Editing a minibinder against a Microgenomates four-helix bundle protein

The starting design was a helical minibinder of 91 residues, and the model could not say with confidence how it sat on its target, a four-helix bundle protein from the Microgenomates group. All structures and changes in binding described here were computed, and none was measured.

Target sequence: MVYKNTEFREKMQKRTKDFSLNLIEVLSRFPKTIPNEILIKQTIRSGTSIGANYREACEAESGKDFVHKIRICKKESKETLYWLELLIEINPNFTNELTELLREAKEFVKIFSSISTKFNS

Starting binder sequence: NFALNLSRAELEAMFDFLKRLLEQSSPSQKNIVFDMFDRFVDAYLAARAARARDDDDDDDDDDDDDDDDDDDVLLAGMILEFAFLRAEADQ

Computed backbone of the complex, before any changes:
């Protein structure tokens, strides 16, 4: 039981992959302070998990399983957004480098939250 | 609110219509289309909720209609795709 729109599915898979790759590249350039090393590790784990869980959602065996996997994508997106906000606060000189990542994380939160407003009443 | 009983084919046709309308819409008109989509989803879910309340069948019955699961996958996918399109329009 998969959503039939293959074109959309592939676009979303690509978008989450591109985010993960951009996240890794940008964060690799940060100063290696103790707070940065901790926060970058957390951010990469949660940020790459968005795409990984979306790909699991694309293989869901039921509507309930699909919605559950999308909720995980939502959770990981919210976590990533929080870590990026912390990284901006403690690395203000890198705000420009983080702007597109922050914007994209906010978009993922909006996109994946759409399921919650309709299915989780 | 208002309930709307749609077949799977009618739901897909409505979704395709709304996507086409969105493609033709000016930026100010896109919010009208997004509101129309939200209203159709709410009406569809209201009709499903009404059927669940009116059935005398126990909800723990394991012969649940497979069409409901397929409809859930379809609807969840439609909601997610429209959220994607809404996010693009806000850029």
């Amino acid at each position: 039981m998969v959503y039939k729109n293959t074109e959309f599915r592939e676009k979303m898979q690509k978008r989450t992959k591109d985010f993960s790759l951009n996240l890794i590249e940008v964060l690799s350039r940060f100063p290696k302070t103790i707070p940065n090393e901790i926060l970058i590790k957390q951010t990469i784990r949660s940020g790459t998990s968005i795409g990984a869980n979306y790909r699991e959602a694309c293989e869901a065996e039921s509507g309930k399983d699909f919605v559950h996997k999308i909720r995980i994508c939502k959770k990981e997106s919210k976590e990533t957004l929080y870590w990026l906000e912390l990284l901006i606060e403690i690395n203000p000189n890198f705000t420009n480098e983080l702007t597109e990542l922050l914007r994209e994380a906010k978009e993922f939160v909006k996109i994946f939250s759409s399921i919650s407003t309709k299915f989780n009443s | 609110n208002f309930a709307l009983n749609l077949s799977r084919a009618e739901l897909e046709a409505m979704f395709d219509f709304l996507k086409r309308l969105l493609e033709q819409s000016s930026p100010s008109q896109k919010n009208i289309v997004f509101d129309m989509f939200d209203r159709f989803v709410d009406a569809y879910l209201a009709a499903r909720a009404a059927r669940a309340r009116d059935d005398d069948d126990d909800d723990d019955d394991d012969d649940d209609d497979d069409d409901d699961d397929d409809d859930d996958v379809l609807l969840a996918g439609m909601i997610l795709e429209f959220a994607f399109l809404r996010a693009e329009a806000d850029q």

The first mutant combined D38→W and L45→W in the binder's second helix with L80→Y and E81→L in its third. None of the original residues had contacts that could be trusted. It ranked lower than the starting design and was dropped. Its placement was uncertain too, so no contact explained the result.

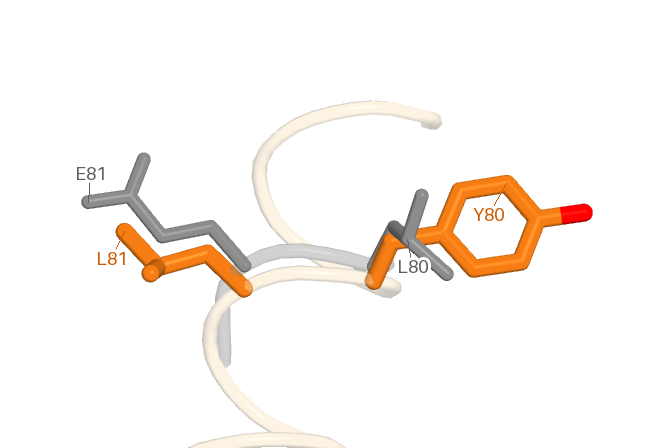
L80→Y and E81→L, with the old binder laid onto the new pose, old side chains gray and new ones orange; target residues, blue in close-ups, are too distant to be drawn. These views use one predicted model apiece and draw its polar contacts as dashes; the text counts only contacts that most of the models share.

The next mutant made F84→Y and A87→V in the third helix of the starting design, where neither residue had a reliable partner. By the model, it was more likely to bind, and it became the best design so far. The binder now had a defined seat, with Y84 against the target's F8, M12 and R15, and V87 against the target's E107, K110 and I111. Tyrosine may suit a partly oily, partly polar patch, and valine adds nonpolar surface, but their contributions could not be separated.

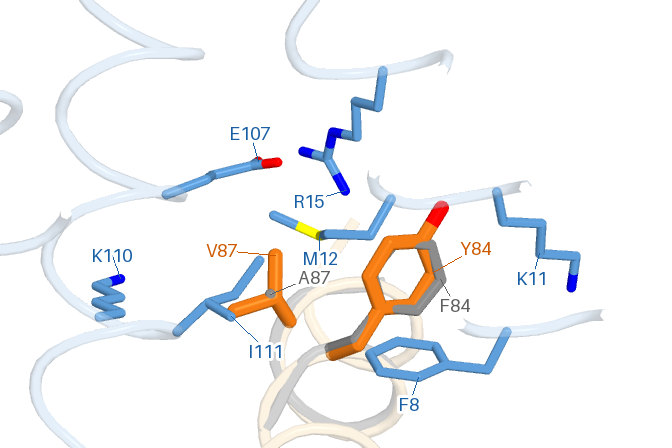
F84→Y and A87→V, with target residues F8, K11, M12, R15, E107, K110 and I111.

M78→N and I79→V followed in the same helix. M78 had rested on the target's Y3, and I79 on the target's S114, I115, K118 and F119. This mutant ranked higher, and both edits were kept. N78 only grazed Y3, while V79 retained the isoleucine's partners. The binder's D38 gained a salt bridge to the target's K118, and the binder's D72 lost touch with F119. Smaller side chains may have let the helices settle differently.

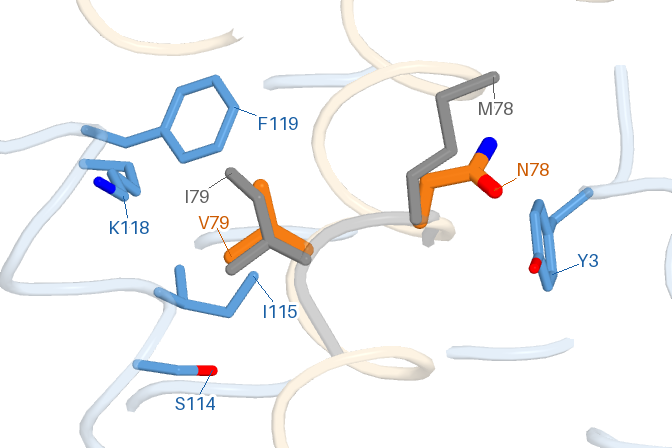
M78→N and I79→V, with target residues Y3, S114, I115, K118 and F119.

V73→F changed a third-helix valine that lay against the target's Y3. The model judged the mutant more likely to bind, and it became the best design so far. F73 met a different patch, the target's A60, S62, G63 and F66, where a loop runs into a helix. The binder's D69 gained a hydrogen bond to the backbone of the target's K64, and the binder's D72 returned to the target's F119. The ring probably covered a surface that valine was too short to reach.

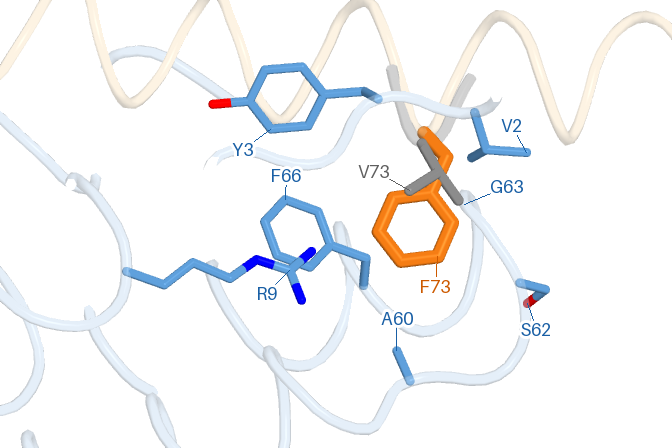
V73→F, with target residues including Y3, A60, S62, G63 and F66.

In the first helix, E12→Q and K19→F replaced residues that only brushed the target's V2 and N5, respectively. The mutant ranked far lower and was discarded. It could no longer be placed reliably on the target, which such light contacts did little to explain.

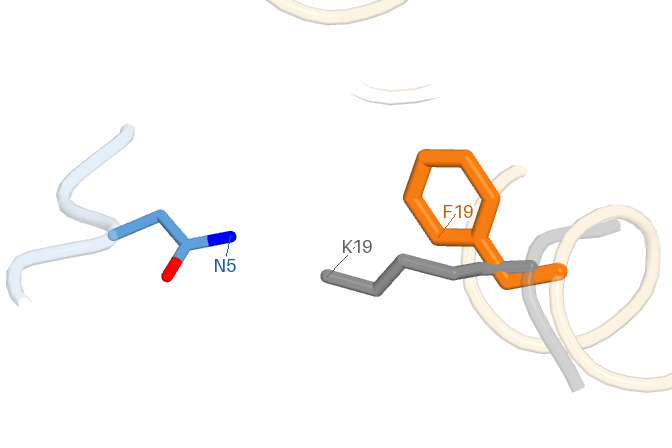
K19→F, with the mutant laid onto the earlier design's pose and the target's N5 drawn.

Another mutant joined E23→D in the first helix to L75→I, G77→Q and E81→I in the third. E23 had no lasting contact, L75 grazed the target's F119, and G77 grazed the target's Y3 and F66. E81 hydrogen-bonded to the target's Y3 and N5 and leaned on its F8. The combination ranked higher, and all four edits were carried forward.

D23 now touched the target's M1 and hydrogen-bonded to its backbone, and I75 settled against F119. Q77 lay against N5 and F66, with a hydrogen bond to N5, while I81 covered N5 and F8. The binder's K19, Y84 and L85 also gained contact with the target's V2, K11 and Y3, respectively. Glutamine may have taken over a polar role while isoleucine gave F8 an oilier neighbour, though no edit could be credited alone.

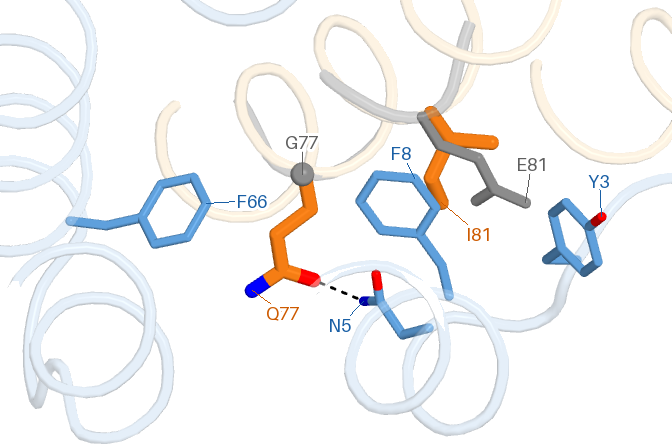
G77→Q and E81→I, with target residues Y3, N5, F8 and F66.

E12→Q was then paired with A52→R in the second helix. Neither original residue had a steady hold on the target. The ranking stayed about level, and the edits were not kept. The new side chains found no lasting partners either. This suggested that K19→F had caused the earlier large drop, although the surrounding design had since changed.

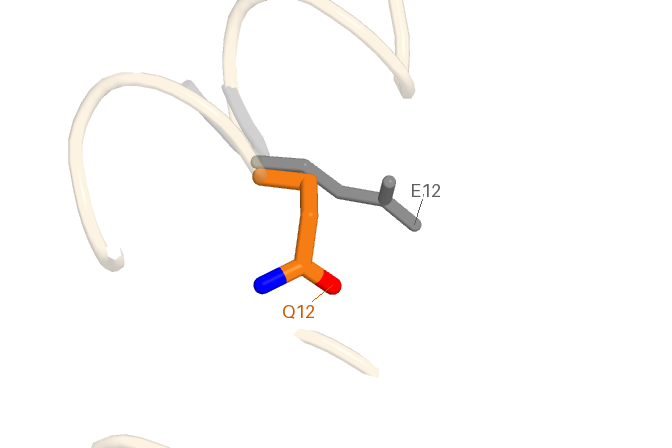
E12→Q, with no target residue near enough to be drawn.

V87→F enlarged a third-helix residue that sat against the target's E107, K110 and I111. By the model, this mutant was far less likely to bind, so valine stayed. F87 held on only to K110, and the binder's A83 and Y84 lost the target's I111 and K11, respectively. The ring was probably too bulky for the site and disturbed its neighbours.

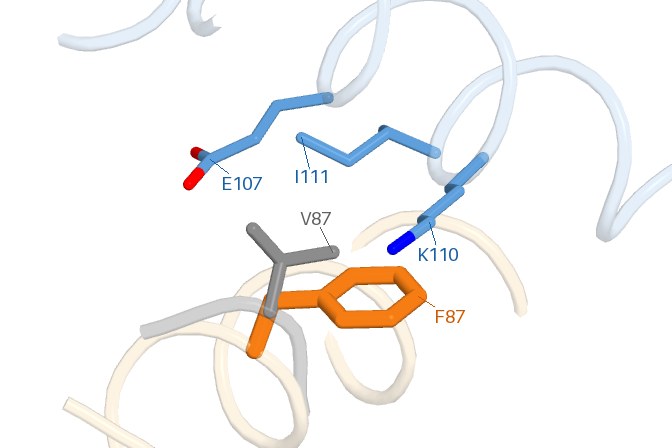
V87→F, with target residues E107, K110 and I111.

L80→I altered the third-helix leucine seated among the target's hydrophobic F8, I70, I111 and F112. The mutant ranked about the same, and leucine was retained. I80 kept those partners and also reached the target's F66 and I115. The patch seemed to accept either branched shape, with no evident benefit from the added contacts.

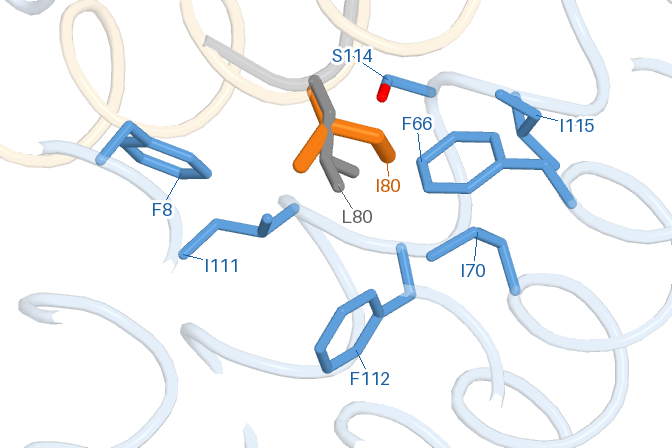
L80→I, with target residues including F8, F66, I70, I111, F112 and I115.

N1→S changed the binder's first residue, which had no stable contact, while D72→N changed a third-helix residue lying on the target's F119. The model found the mutant about as likely to bind as the best design so far, and neither edit was adopted. S1 stayed unengaged, N72 still met F119, and the binder's D23 picked up the target's V2. The charge at position 72 appeared to matter little.

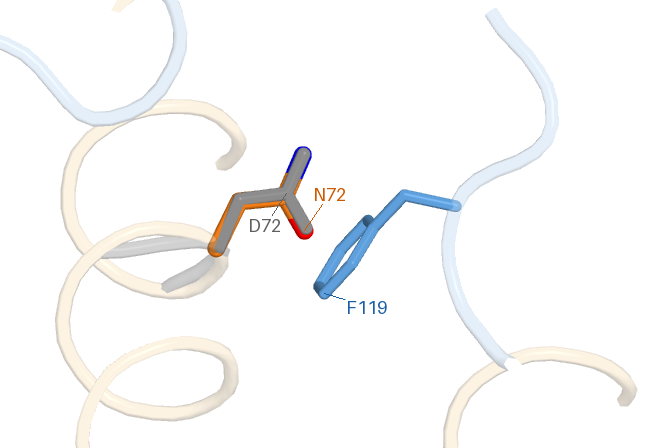
D72→N, with the target's F119.

K19→I and D23→L in the first helix came together with I81→V and A83→V in the third. K19 had touched the target's V2, and D23 had hydrogen-bonded to the backbone of the target's M1. I81 had covered the target's N5 and F8, and A83 its I111. The mutant ranked far lower and was set aside.

I19 and L23 merely brushed the start of the target chain, and the backbone hydrogen bond was gone. V81 met the target's Y3 and F8, V83 moved to the target's S114, and the binder's Q77 lost both its hydrogen bond and its packing with N5. Lost polar contacts and altered third-helix packing may both have contributed.

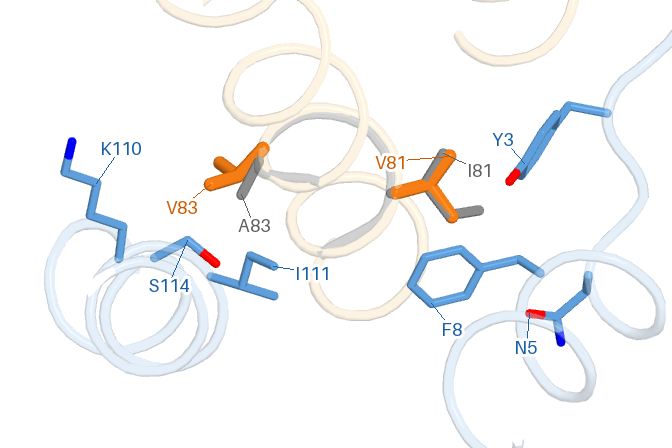
I81→V and A83→V, with target residues Y3, N5, F8, K110, I111 and S114.

E12→Q and D72→N were next tried together, with E12 lacking a regular partner and D72 resting on the target's F119. The ranking was essentially unchanged, and the best design so far stood. Q12 found no partner and N72 kept F119. The binder's D23 gained the target's V2 but lost its hydrogen bond to the target's M1, while the binder's Y84 gained the target's I111. That hydrogen bond therefore seemed dispensable.

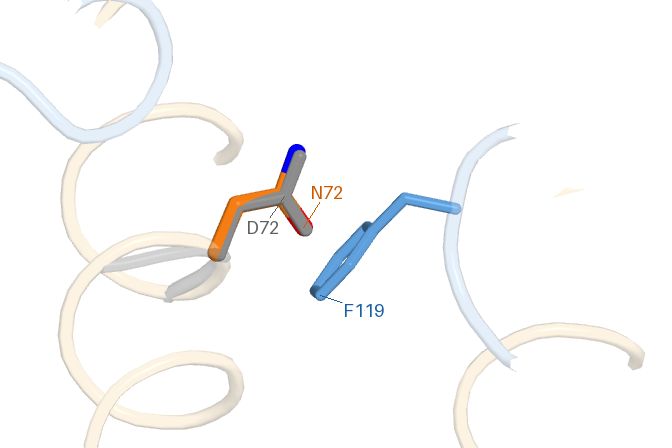
D72→N in the mutant also carrying E12→Q, with the target's F119.

F73→M and L80→M put methionines in the third helix. F73 had covered the target's A60, S62, G63 and F66, and L80 the target's F8, I70, I111 and F112. By the model, the mutant was less likely to bind, and it was not kept. M73 retained the ring's partners, while M80 traded I111 for the target's F66 and I115. The binder's A83 and V87 also lost I111, although its Y84 gained it. Flexible methionines may have packed less firmly, but either edit could have been responsible.

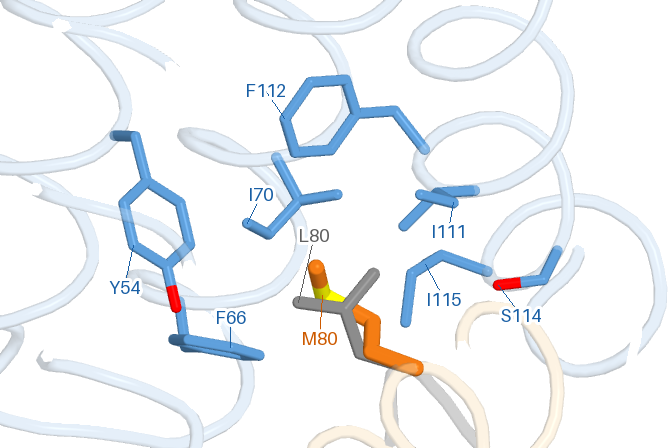
L80→M, with target residues including F66, I70, I111, F112 and I115.

V41→E and Q91→R replaced a second-helix valine touching the target's K118 and a terminal glutamine hydrogen-bonded to the target's E107. This pair ranked far lower and was dropped. Although each new residue was opposite in charge to the old partner, neither made a lasting contact. The binder shifted, its D38 lost the salt bridge to K118, and its Q77 and V79 lost packing with the target's N5 and I115, respectively. The original contacts probably depended on a fit that charge alone could not supply.

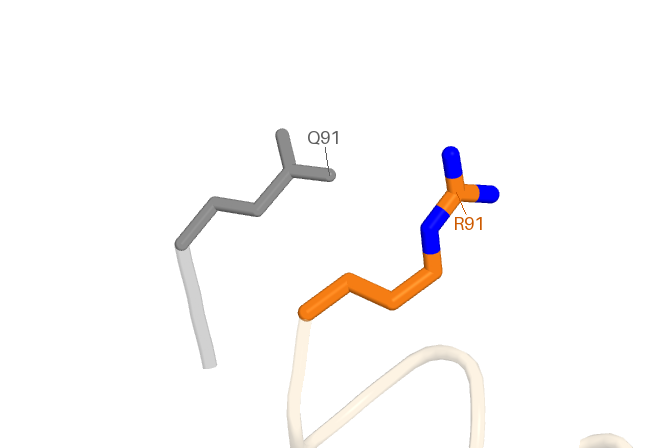
Q91→R, with the old binder laid onto the new pose and no target residue near enough to be drawn.

L22→N in the first helix was combined with D42→A in the second. L22 had no persistent contact, whereas D42 formed a salt bridge with the target's K118. The model rated the mutant less likely to bind, and both edits were left behind. Neither new residue engaged the target, and the binder's V41 also lost K118. The missing salt bridge was a plausible cause, though replacing L22 might have unsettled the binder's own fold.

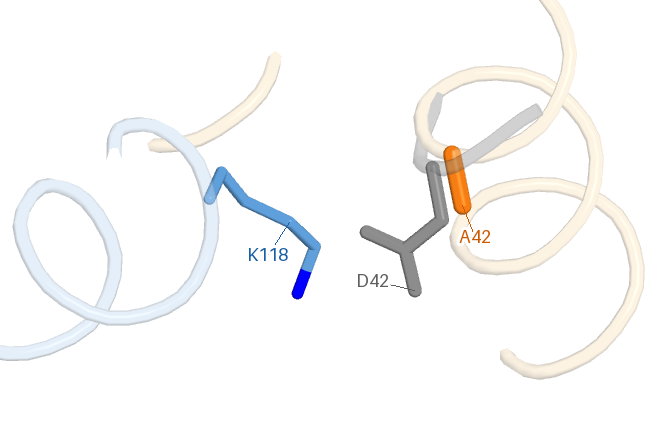
D42→A, with the target's K118.

F73→H swapped the third-helix ring lying over the target's A60, S62, G63 and F66. The mutant ranked about level with the best design so far, and phenylalanine stayed. H73 touched the same residues, suggesting that a flat ring suited this surface even when it was more polar.

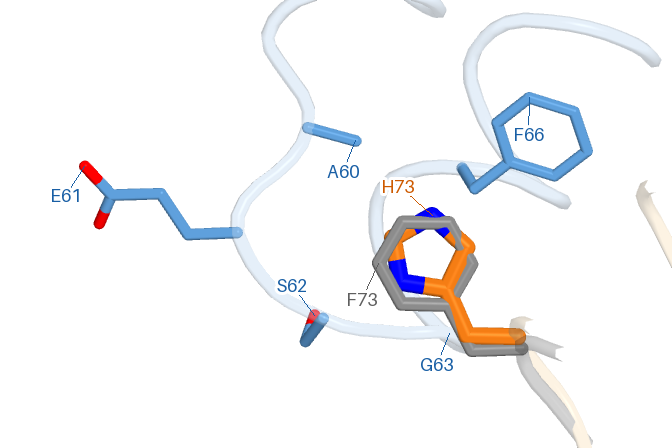
F73→H, with target residues A60, E61, S62, G63 and F66.

The best design overall carried E23→D, V73→F, L75→I, G77→Q, M78→N, I79→V, E81→I, F84→Y and A87→V. It ranked far higher than the starting design, and the model was confident of its interface.

Final binder sequence: NFALNLSRAELEAMFDFLKRLLDQSSPSQKNIVFDMFDRFVDAYLAARAARARDDDDDDDDDDDDDDDDDDDFLIAQNVLIFAYLRVEADQ

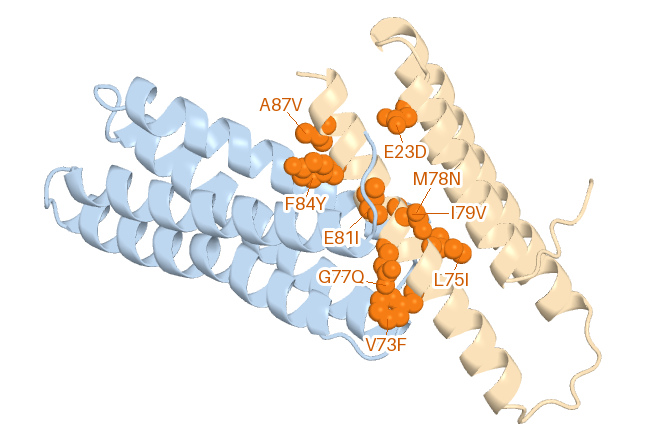
The final complex, with the target pale blue, the binder pale orange and side chains that differ from the start as orange spheres.

Against this target, the predictions favored an interface carried mainly by the binder's third helix. They favored leucine or isoleucine at 80 for the target's F8, I70, I111 and F112, and phenylalanine or histidine at 73 beside the target's F66. The preferred helix also had tyrosine at 84 against the target's F8, M12 and R15, compact valine at 87 and alanine at 83 by its I111, and branched nonpolar residues at 75, 79 and 81. Glutamine at 77 supplied a hydrogen bond to the target's N5. Several of these choices were tested only in groups.

Around that helix, the predictions favored keeping the binder's D38, V41 and D42 around the target's K118, its Q91 at the target's E107, and its K19 and D23 near the start of the target chain. The clearest thing to avoid was a bulky ring at binder position 87. With less certainty, because the edits came in combination, the predictions also disfavored hydrophobic replacements for K19, methionines at both 73 and 80, new charges at 41 and 91, and removal of the acid at 42.